Interviewer: What is the target?

Designer: It is cornulin, a 53 kDa putative calcium-binding protein from Sciaenidae, or possibly one domain of it. The binder is a nanobody.

Interviewer: Here are the sequences, each numbered sequentially, with no antibody numbering scheme.

Target: MPGLKNHIKGLKEVFDQYADSEGNLTKDQFKKLLETEIEDEEIKAMIAEIGVDKIVEKADLDNDGKYSFRELCLCAAYLGKHCKKQCGKKCDAK

Starting nanobody: QVKLQQSGGGLVQPGGSLRLSCAASESIFEFKLRGWYRQAPGNQRELVATITSQGIPIYADSVKGRFTISRDNAKNTVYLQMNNLEPGDTAVYYCNLLVFELFGPTYDYWGQGTQVTVSS

A model of the two together, with the target as the first chain:
Amino acid sequence: MPGLKNHIKGLKEVFDQYADSEGNLTKDQFKKLLETEIEDEEIKAMIAEIGVDKIVEKADLDNDGKYSFRELCLCAAYLGKHCKKQCGKKCDAK
Amino acid sequence: QVKLQQSGGGLVQPGGSLRLSCAASESIFEFKLRGWYRQAPGNQRELVATITSQGIPIYADSVKGRFTISRDNAKNTVYLQMNNLEPGDTAVYYCNLLVFELFGPTYDYWGQGTQVTVSS
């Protein structure tokens, strides 16, 4: 599909603005990235409800306090799957 | 199953006010967001306002300063106070409950919808 390569590059460029020379973010840098670079109000609401500290703690797959591009993509995949402006696949008011 | 009961809505003149309410049954999910979306004819449903379990409101830019979301925990109810209404606010308003677990299941629940019409 046109555009996918550019979207991946864009995500990597954002990551690289915060990452160190080894390709890692600290916990505080990851928090700042999530707080600064997300403009979508639905995603911002999810982050506010969970708490950015909990998100960052859960994303630390190796428990080493370092966050690679892979961990950013994991968070993006989770947060992005529920970003909707209309009724989702399972709207259940009962 | 979560049940949502909406009330409020109607016809007002520009500059007028309306208050929407949405009561919900309790949910066992750790995280929940409660709020309103709206849909005008020919448009996609869009977020209006939502509020966290701890009372933090989040608003769409188009309604900031005019709408106020609030909650009453004793009644398990959220309110949307809509002031200084404009014709562009005309839409069907749906209350929403989003429940989820971090890196786990997520479900949306929707109210029946209520028409808000702002006409000169």
């Amino acid at each position: 599909m046109p555009g996918l390569k550019n979207h991946i590059k864009g995500l990597k460029e954002v990551f690289d603005q915060y990452a160190d020379s080894e390709g890692n973010l600290t916990k505080d840098q990851f928090k700042k990235l999530l707080e600064t670079e997300i403009e979508d109000e639905e995603i911002k609401a999810m982050i506010a409800e969970i708490g950015v500290d909990k998100i960052v703690e859960k994303a630390d797959l190796d428990n080493d306090g370092k966050y690679s591009f892979r961990e950013l993509c994991l968070c993006a995949a989770y947060l992005g799957k529920h970003c909707k402006k209309q009724c989702g696949k399972k709207c259940d008011a009962k | 199953q979560v049940k949502l009961q909406q009330s409020g809505g109607g016809l007002v003149q520009p500059g007028g006010s309306l208050r929407l309410s949405c009561a919900a049954s309790e949910s066992i999910f750790e995280f929940k967001l409660r709020g309103w979306y709206r849909q005008a004819p020919g448009n996609q449903r869009e977020l209006v306002a939502t509020i966290t379990s701890q009372g933090i409101p989040i608003y769409a830019d188009s309604v900031k300063g005019r709408f106020t979301i609030s909650r009453d925990n004793a009644k398990n109810t959220v309110y949307l106070q809509m002031n200084n209404l404009e014709p562009g606010d005309t839409a069907v308003y749906y209350c929403n409950l989003l429940v989820f677990e971090l890196f786990g299941p997520t479900y949306d629940y929707w109210g029946q919808g209520t028409q808000v019409t702002v006409s000169s």

Where is the site?

Designer: It covers helical stretches of the target from E41 to H82 and the loop beyond. Acidic E41, E42 and E49 lie near nonpolar A45, M46 and I50, while the later part is rich in lysines. Every structure here is computed, and every gain, loss or tie is an estimate rather than a measurement.

Interviewer: The first trial is T106Y/Y109V, in CDR3. What happens?

Designer: Predicted affinity decreases against the starting design, our initial reference. Binder T106 hydrogen-bonds to and rests against target H82, while Y109 has no stable contact. The variant cannot be placed reliably. Tyrosine may be too bulky beside H82, but the two changes can't be separated.

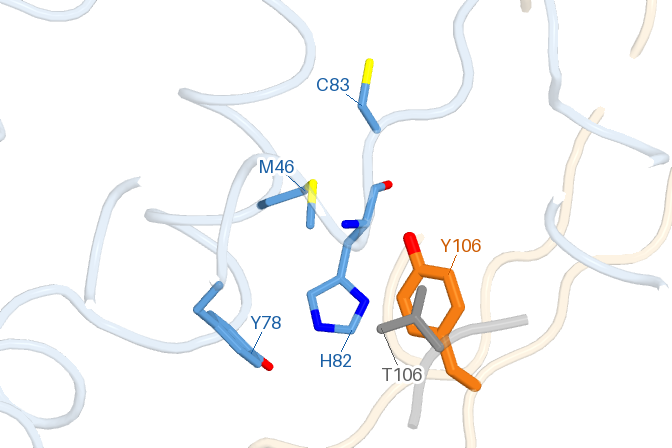
T106Y near target M46, Y78, H82 and C83, with the old side chain gray, the new one orange and target residues blue. Throughout, dashed lines are the polar contacts of just the one model drawn; the text counts only contacts that most of the models share.

Interviewer: What about I58P, in CDR2?

Designer: That is a predicted loss. Binder I58 lies against target E41 and A45, and with proline no dependable pose emerges. Proline offers less reach and restricts the backbone, and either could matter.

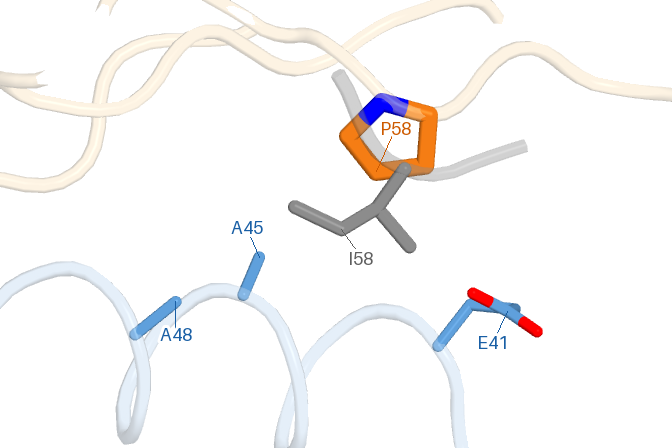
I58P with target E41, A45 and A48.

Interviewer: And T52P/G104R?

Designer: By the model, it is far less likely to bind. Binder T52 sits against target A48 and E49, and G104 grazes Y78 and K81. The variant's position is uncertain. Proline could distort CDR2, or arginine could crowd and repel K81.

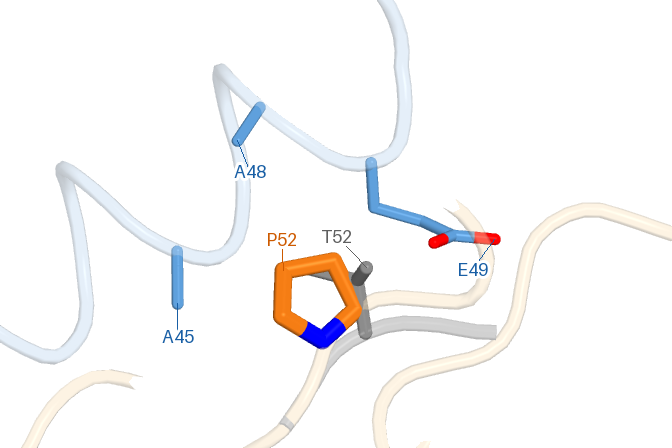
T52P with target A45, A48 and E49.

Interviewer: How does T52E fare?

Designer: Predicted affinity decreases. No clear pose replaces threonine's fit against target A48 and E49. A longer side chain carrying negative charge toward E49 is a plausible cause.

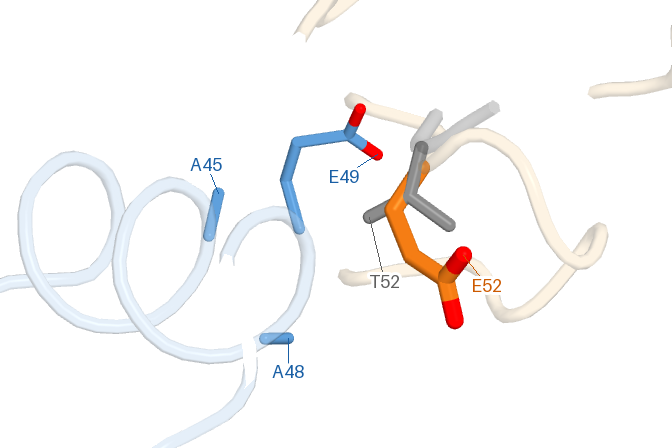
T52E beside target A45, A48 and E49.

Interviewer: What does L33Y do in CDR1?

Designer: It brings a large predicted loss. Binder L33 nestles against target A45, M46 and E49, whereas the tyrosine variant finds no convincing placement. I infer that this space suits leucine better than a large ring with a polar tip.

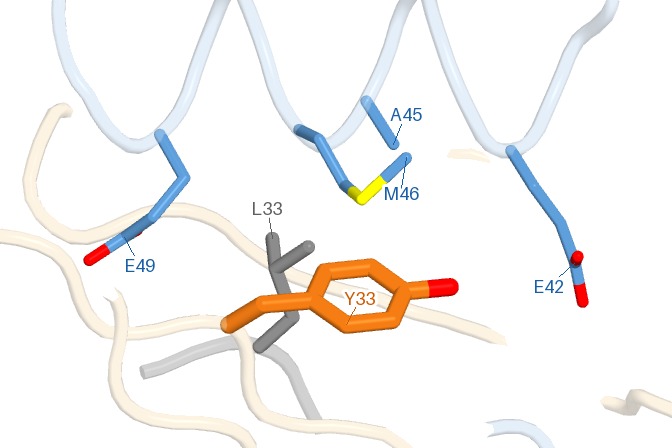
L33Y among target E42, A45, M46 and E49.

Interviewer: What about L98F/L102Y, in CDR3?

Designer: Predicted affinity increases, and this becomes the reference. Binder L98 touches target M46, while F98 reaches H82 too. Y102 keeps leucine's contacts with target I50, I55 and K58, drops K54, and adds Y78, L79 and a backbone hydrogen bond to H82. Binder F100 and the E101 backbone also engage H82, though T106 stops packing against it. The rings seem to fill the surface between the helices more fully, but neither earns the credit alone.

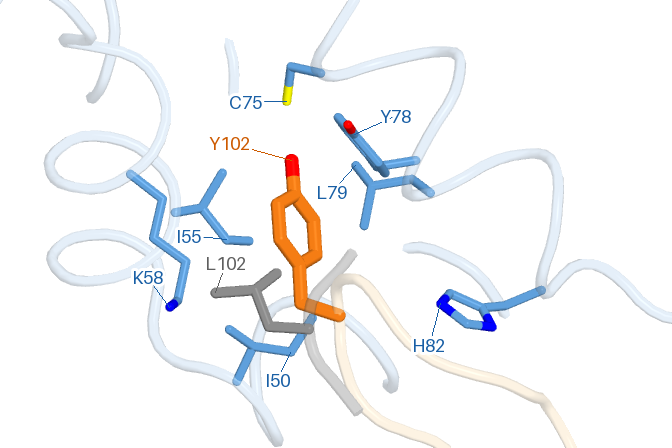
L102Y with target I50, I55, K58, C75, Y78, L79 and H82.

Interviewer: With those carried forward, how does F103K do?

Designer: Predicted affinity decreases sharply. Binder F103 leans on target K58 and Y78, and its backbone hydrogen-bonds to K81. The lysine variant has no trustworthy pose, perhaps because it swaps a nonpolar surface for positive charge near two target lysines.

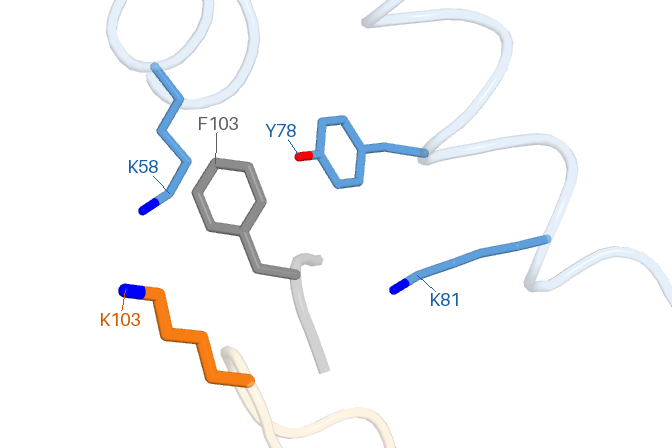
F103K laid onto the earlier design's pose, with target K58, Y78 and K81.

Interviewer: And T52N?

Designer: The predicted loss is large. Threonine's contacts with target A48 and E49 give way to an unresolved pose. Asparagine is neutral, so charge cannot explain every loss here. Threonine's compact, branched shape may be what proline, glutamate and asparagine all lack.

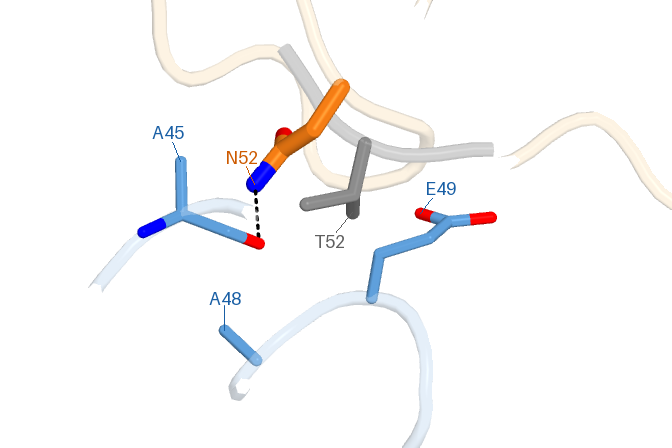
T52N near target A45, A48 and E49.

Interviewer: What comes of F31Y/F103I?

Designer: Predicted affinity is about unchanged, so the reference stays. Binder position 31 makes no lasting contact with either ring. I103 still touches target Y78 but loses K58 and the backbone bond to K81. This suggests that a nonpolar side chain against Y78 can suffice without being aromatic.

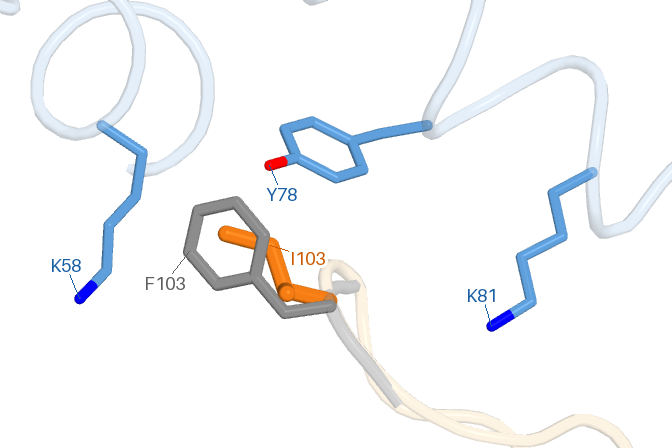
F103I with target K58, Y78 and K81.

Interviewer: What about G104E?

Designer: The model makes it much less likely to bind. Binder G104 hydrogen-bonds to target K81 through its backbone, and the variant cannot be positioned with confidence. Glutamate might seem a good partner for lysine, but oppositely charged arginine also appears here in a large predicted loss. The loop may need glycine's smallness or flexibility.

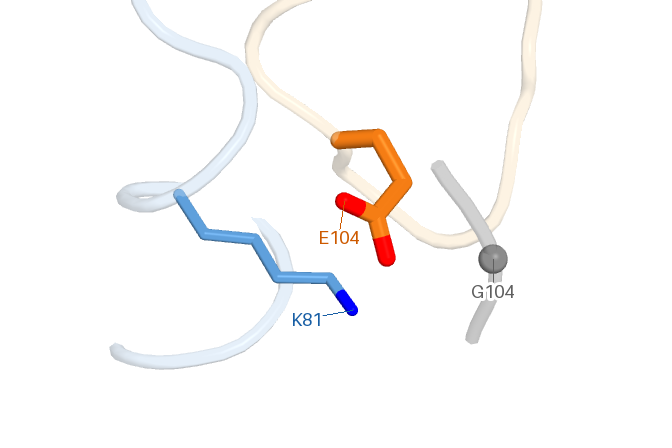
G104E overlaid on the earlier design's pose, beside target K81.

Interviewer: And T106S?

Designer: That gives a predicted gain and is carried forward. In the reference, binder T106 only hydrogen-bonds to target H82. Serine keeps that bond and packs against the histidine as well. Removing a methyl group probably lets it settle closer.

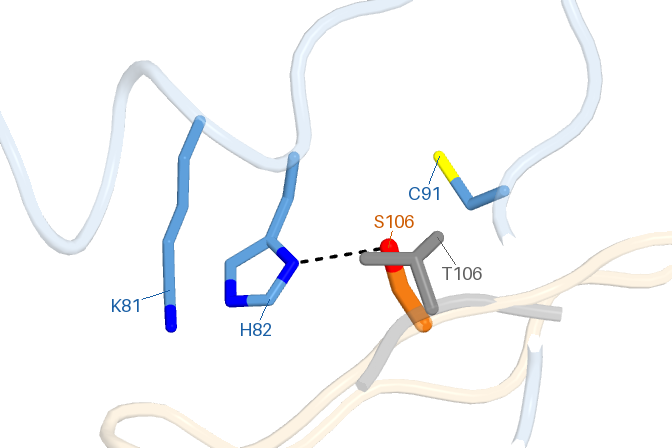
T106S with target K81, H82 and C91.

Interviewer: How about F98I?

Designer: Predicted affinity decreases steeply. Binder F98 rests on target H82, and isoleucine leaves the pose in doubt. The ring's reach may matter, though leucine supports a pose in the starting design, so isoleucine's branching next to the backbone could also be at fault.

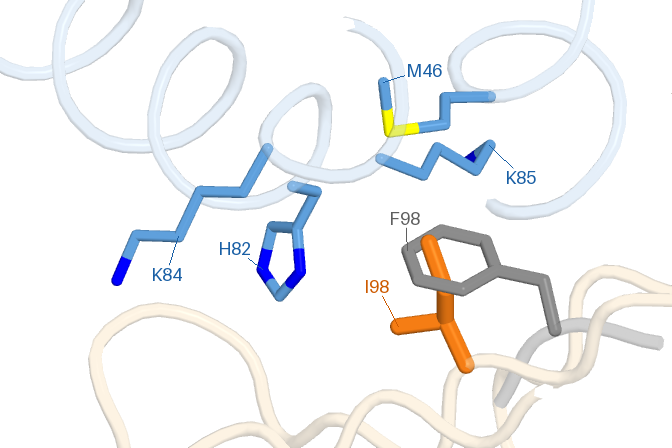
F98I with target M46, H82, K84 and K85.

Interviewer: What does N96D/Y107I do?

Designer: It produces a large predicted loss. Binder N96 only brushes target K84, Y107 has no persistent contact, and the variant has no reliable placement. These contacts don't explain the result.

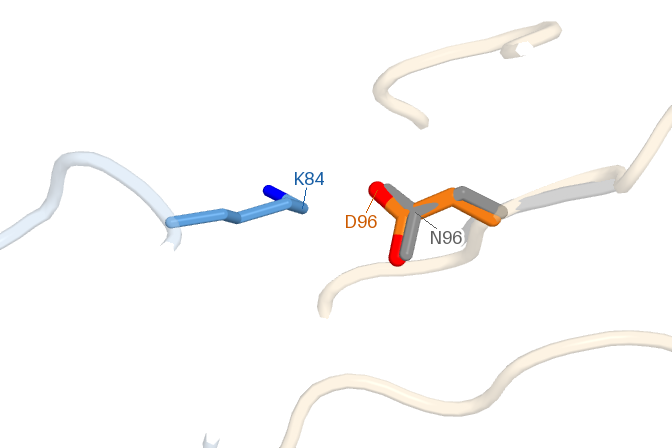
N96D laid onto the earlier design's pose, near target K84.

Interviewer: And E101N/S106L?

Designer: It is far less likely to bind, by the model. Binder N101 keeps glutamate's backbone bond to target H82. L106 gives up serine's hydrogen bond and packing there, and merely skims D92 and A93. Binder CDR1 gains contacts around target E49 and I50, while framework Q44 and L47 lose theirs with Q86 and E42. The missing hydroxyl is a reasonable suspect, but E101N also removes a charge.

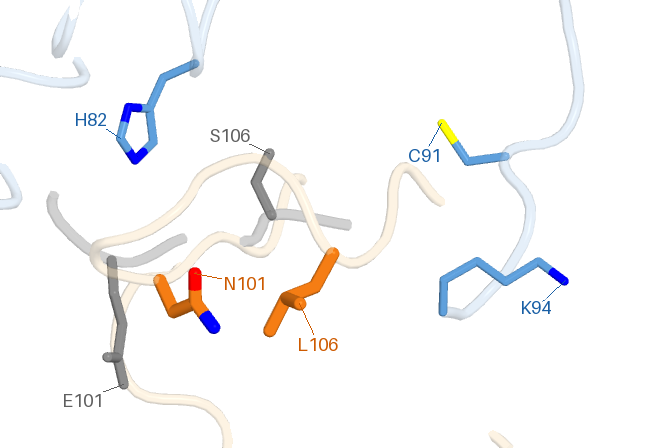
S106L and E101N with target H82, C91 and K94.

Interviewer: What about K32H/I58V?

Designer: Predicted affinity decreases. Binder H32 makes a backbone hydrogen bond to target E49 where lysine packs against it, and V58 keeps isoleucine's contacts with E41 and A45. Binder F31 and Y37 gain contacts, while L47 loses target E42. Removing positive charge near E49 could cost something, but the contacts give no clear answer.

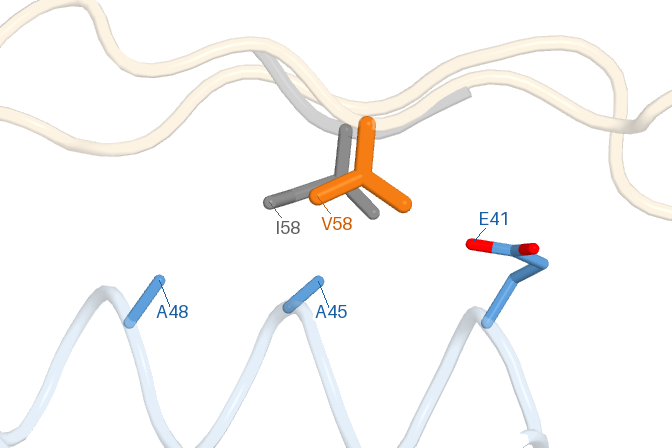
I58V with target E41, A45 and A48.

Interviewer: How does I58L/S106K fare?

Designer: There is a heavy predicted loss. The reference has binder I58 on target E41 and A45, and S106 bonded to H82, but the variant lacks a credible pose. Lysine, like tyrosine and leucine, may be too large at 106, although each comes with a second change.

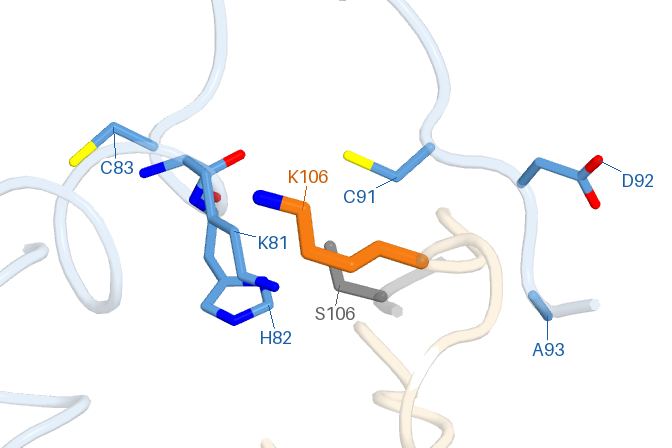
S106K overlaid on the earlier design's pose, with target K81, H82, C83, C91, D92 and A93.

Interviewer: What happens with D108S, in CDR3?

Designer: Predicted affinity increases, making this the reference. Binder D108 forms a salt bridge with target K84, which serine hardly touches. K84 instead hydrogen-bonds to binder framework Y37 and lies against F98. Releasing the lysine seems to let it take up a more favorable position.

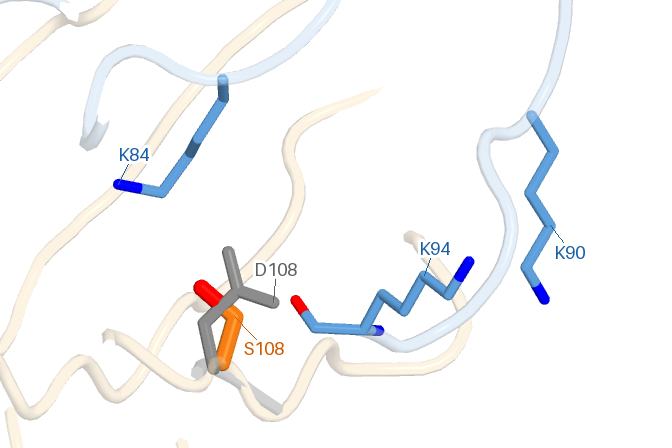
D108S with target K84, K90 and K94.

Interviewer: And K32L/F103G?

Designer: Predicted affinity decreases greatly. Binder K32 lies against target E49, while F103 contacts K58, Y78 and K81, and the variant yields no firm pose. It removes both a charge near E49 and the nonpolar cover for Y78, so either could be responsible.

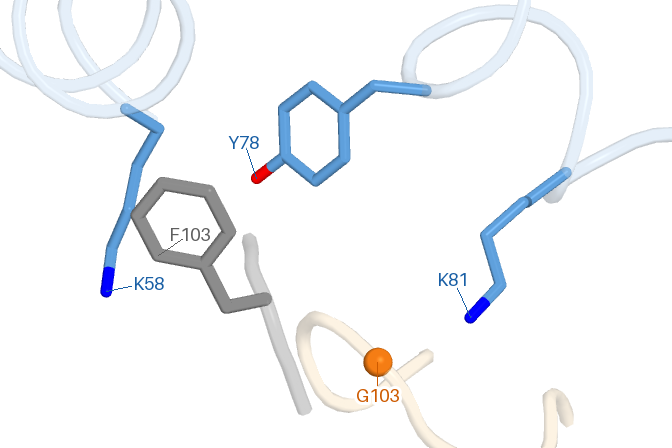
F103G with target K58, Y78 and K81.

Interviewer: Which design is best overall?

Designer: The one carrying L98F/L102Y/T106S/D108S, all in CDR3. It shows a large predicted gain over the start, with moderate confidence in its modelled interface.

Final nanobody: QVKLQQSGGGLVQPGGSLRLSCAASESIFEFKLRGWYRQAPGNQRELVATITSQGIPIYADSVKGRFTISRDNAKNTVYLQMNNLEPGDTAVYYCNLFVFEYFGPSYSYWGQGTQVTVSS

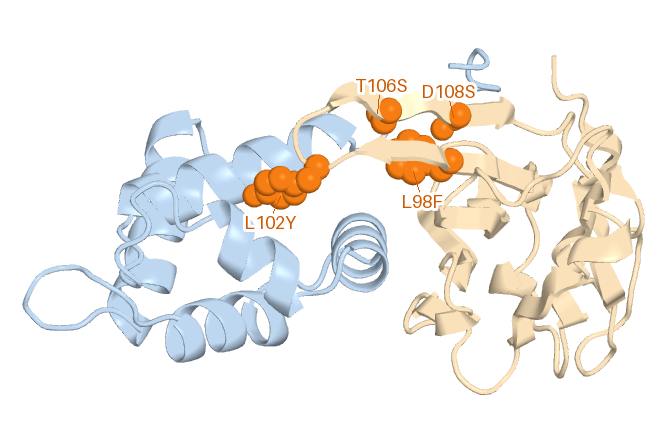
The whole final complex, with the target pale blue, the binder pale orange and side chains that differ from the start as orange spheres.

Interviewer: So what does this target want from a binder?

Designer: The predictions favor a CDR3 that wraps around target H82. Aromatic binder F98, F100 and Y102 cover that histidine and the nonpolar surface of target M46, I50, Y78 and L79, while the backbone at 101 to 104 bonds to H82 and K81. Binder 103 appears to need a nonpolar side chain, 104 glycine, and 106 a small hydroxyl. At 108, serine is preferred to aspartate, leaving target K84 to binder Y37 and F98.

On the acidic helix, the predictions favor keeping binder L33, compact T52 and nonpolar I58 around target A45 and E49, with S53 hydrogen-bonding to E49. They argue against tyrosine at 33, replacing T52, proline at 58, isoleucine at 98, lysine at 103 and glutamate at 104. Less certainly, because those changes come in pairs, they discourage bulk at 106 and giving up the lysine at 32.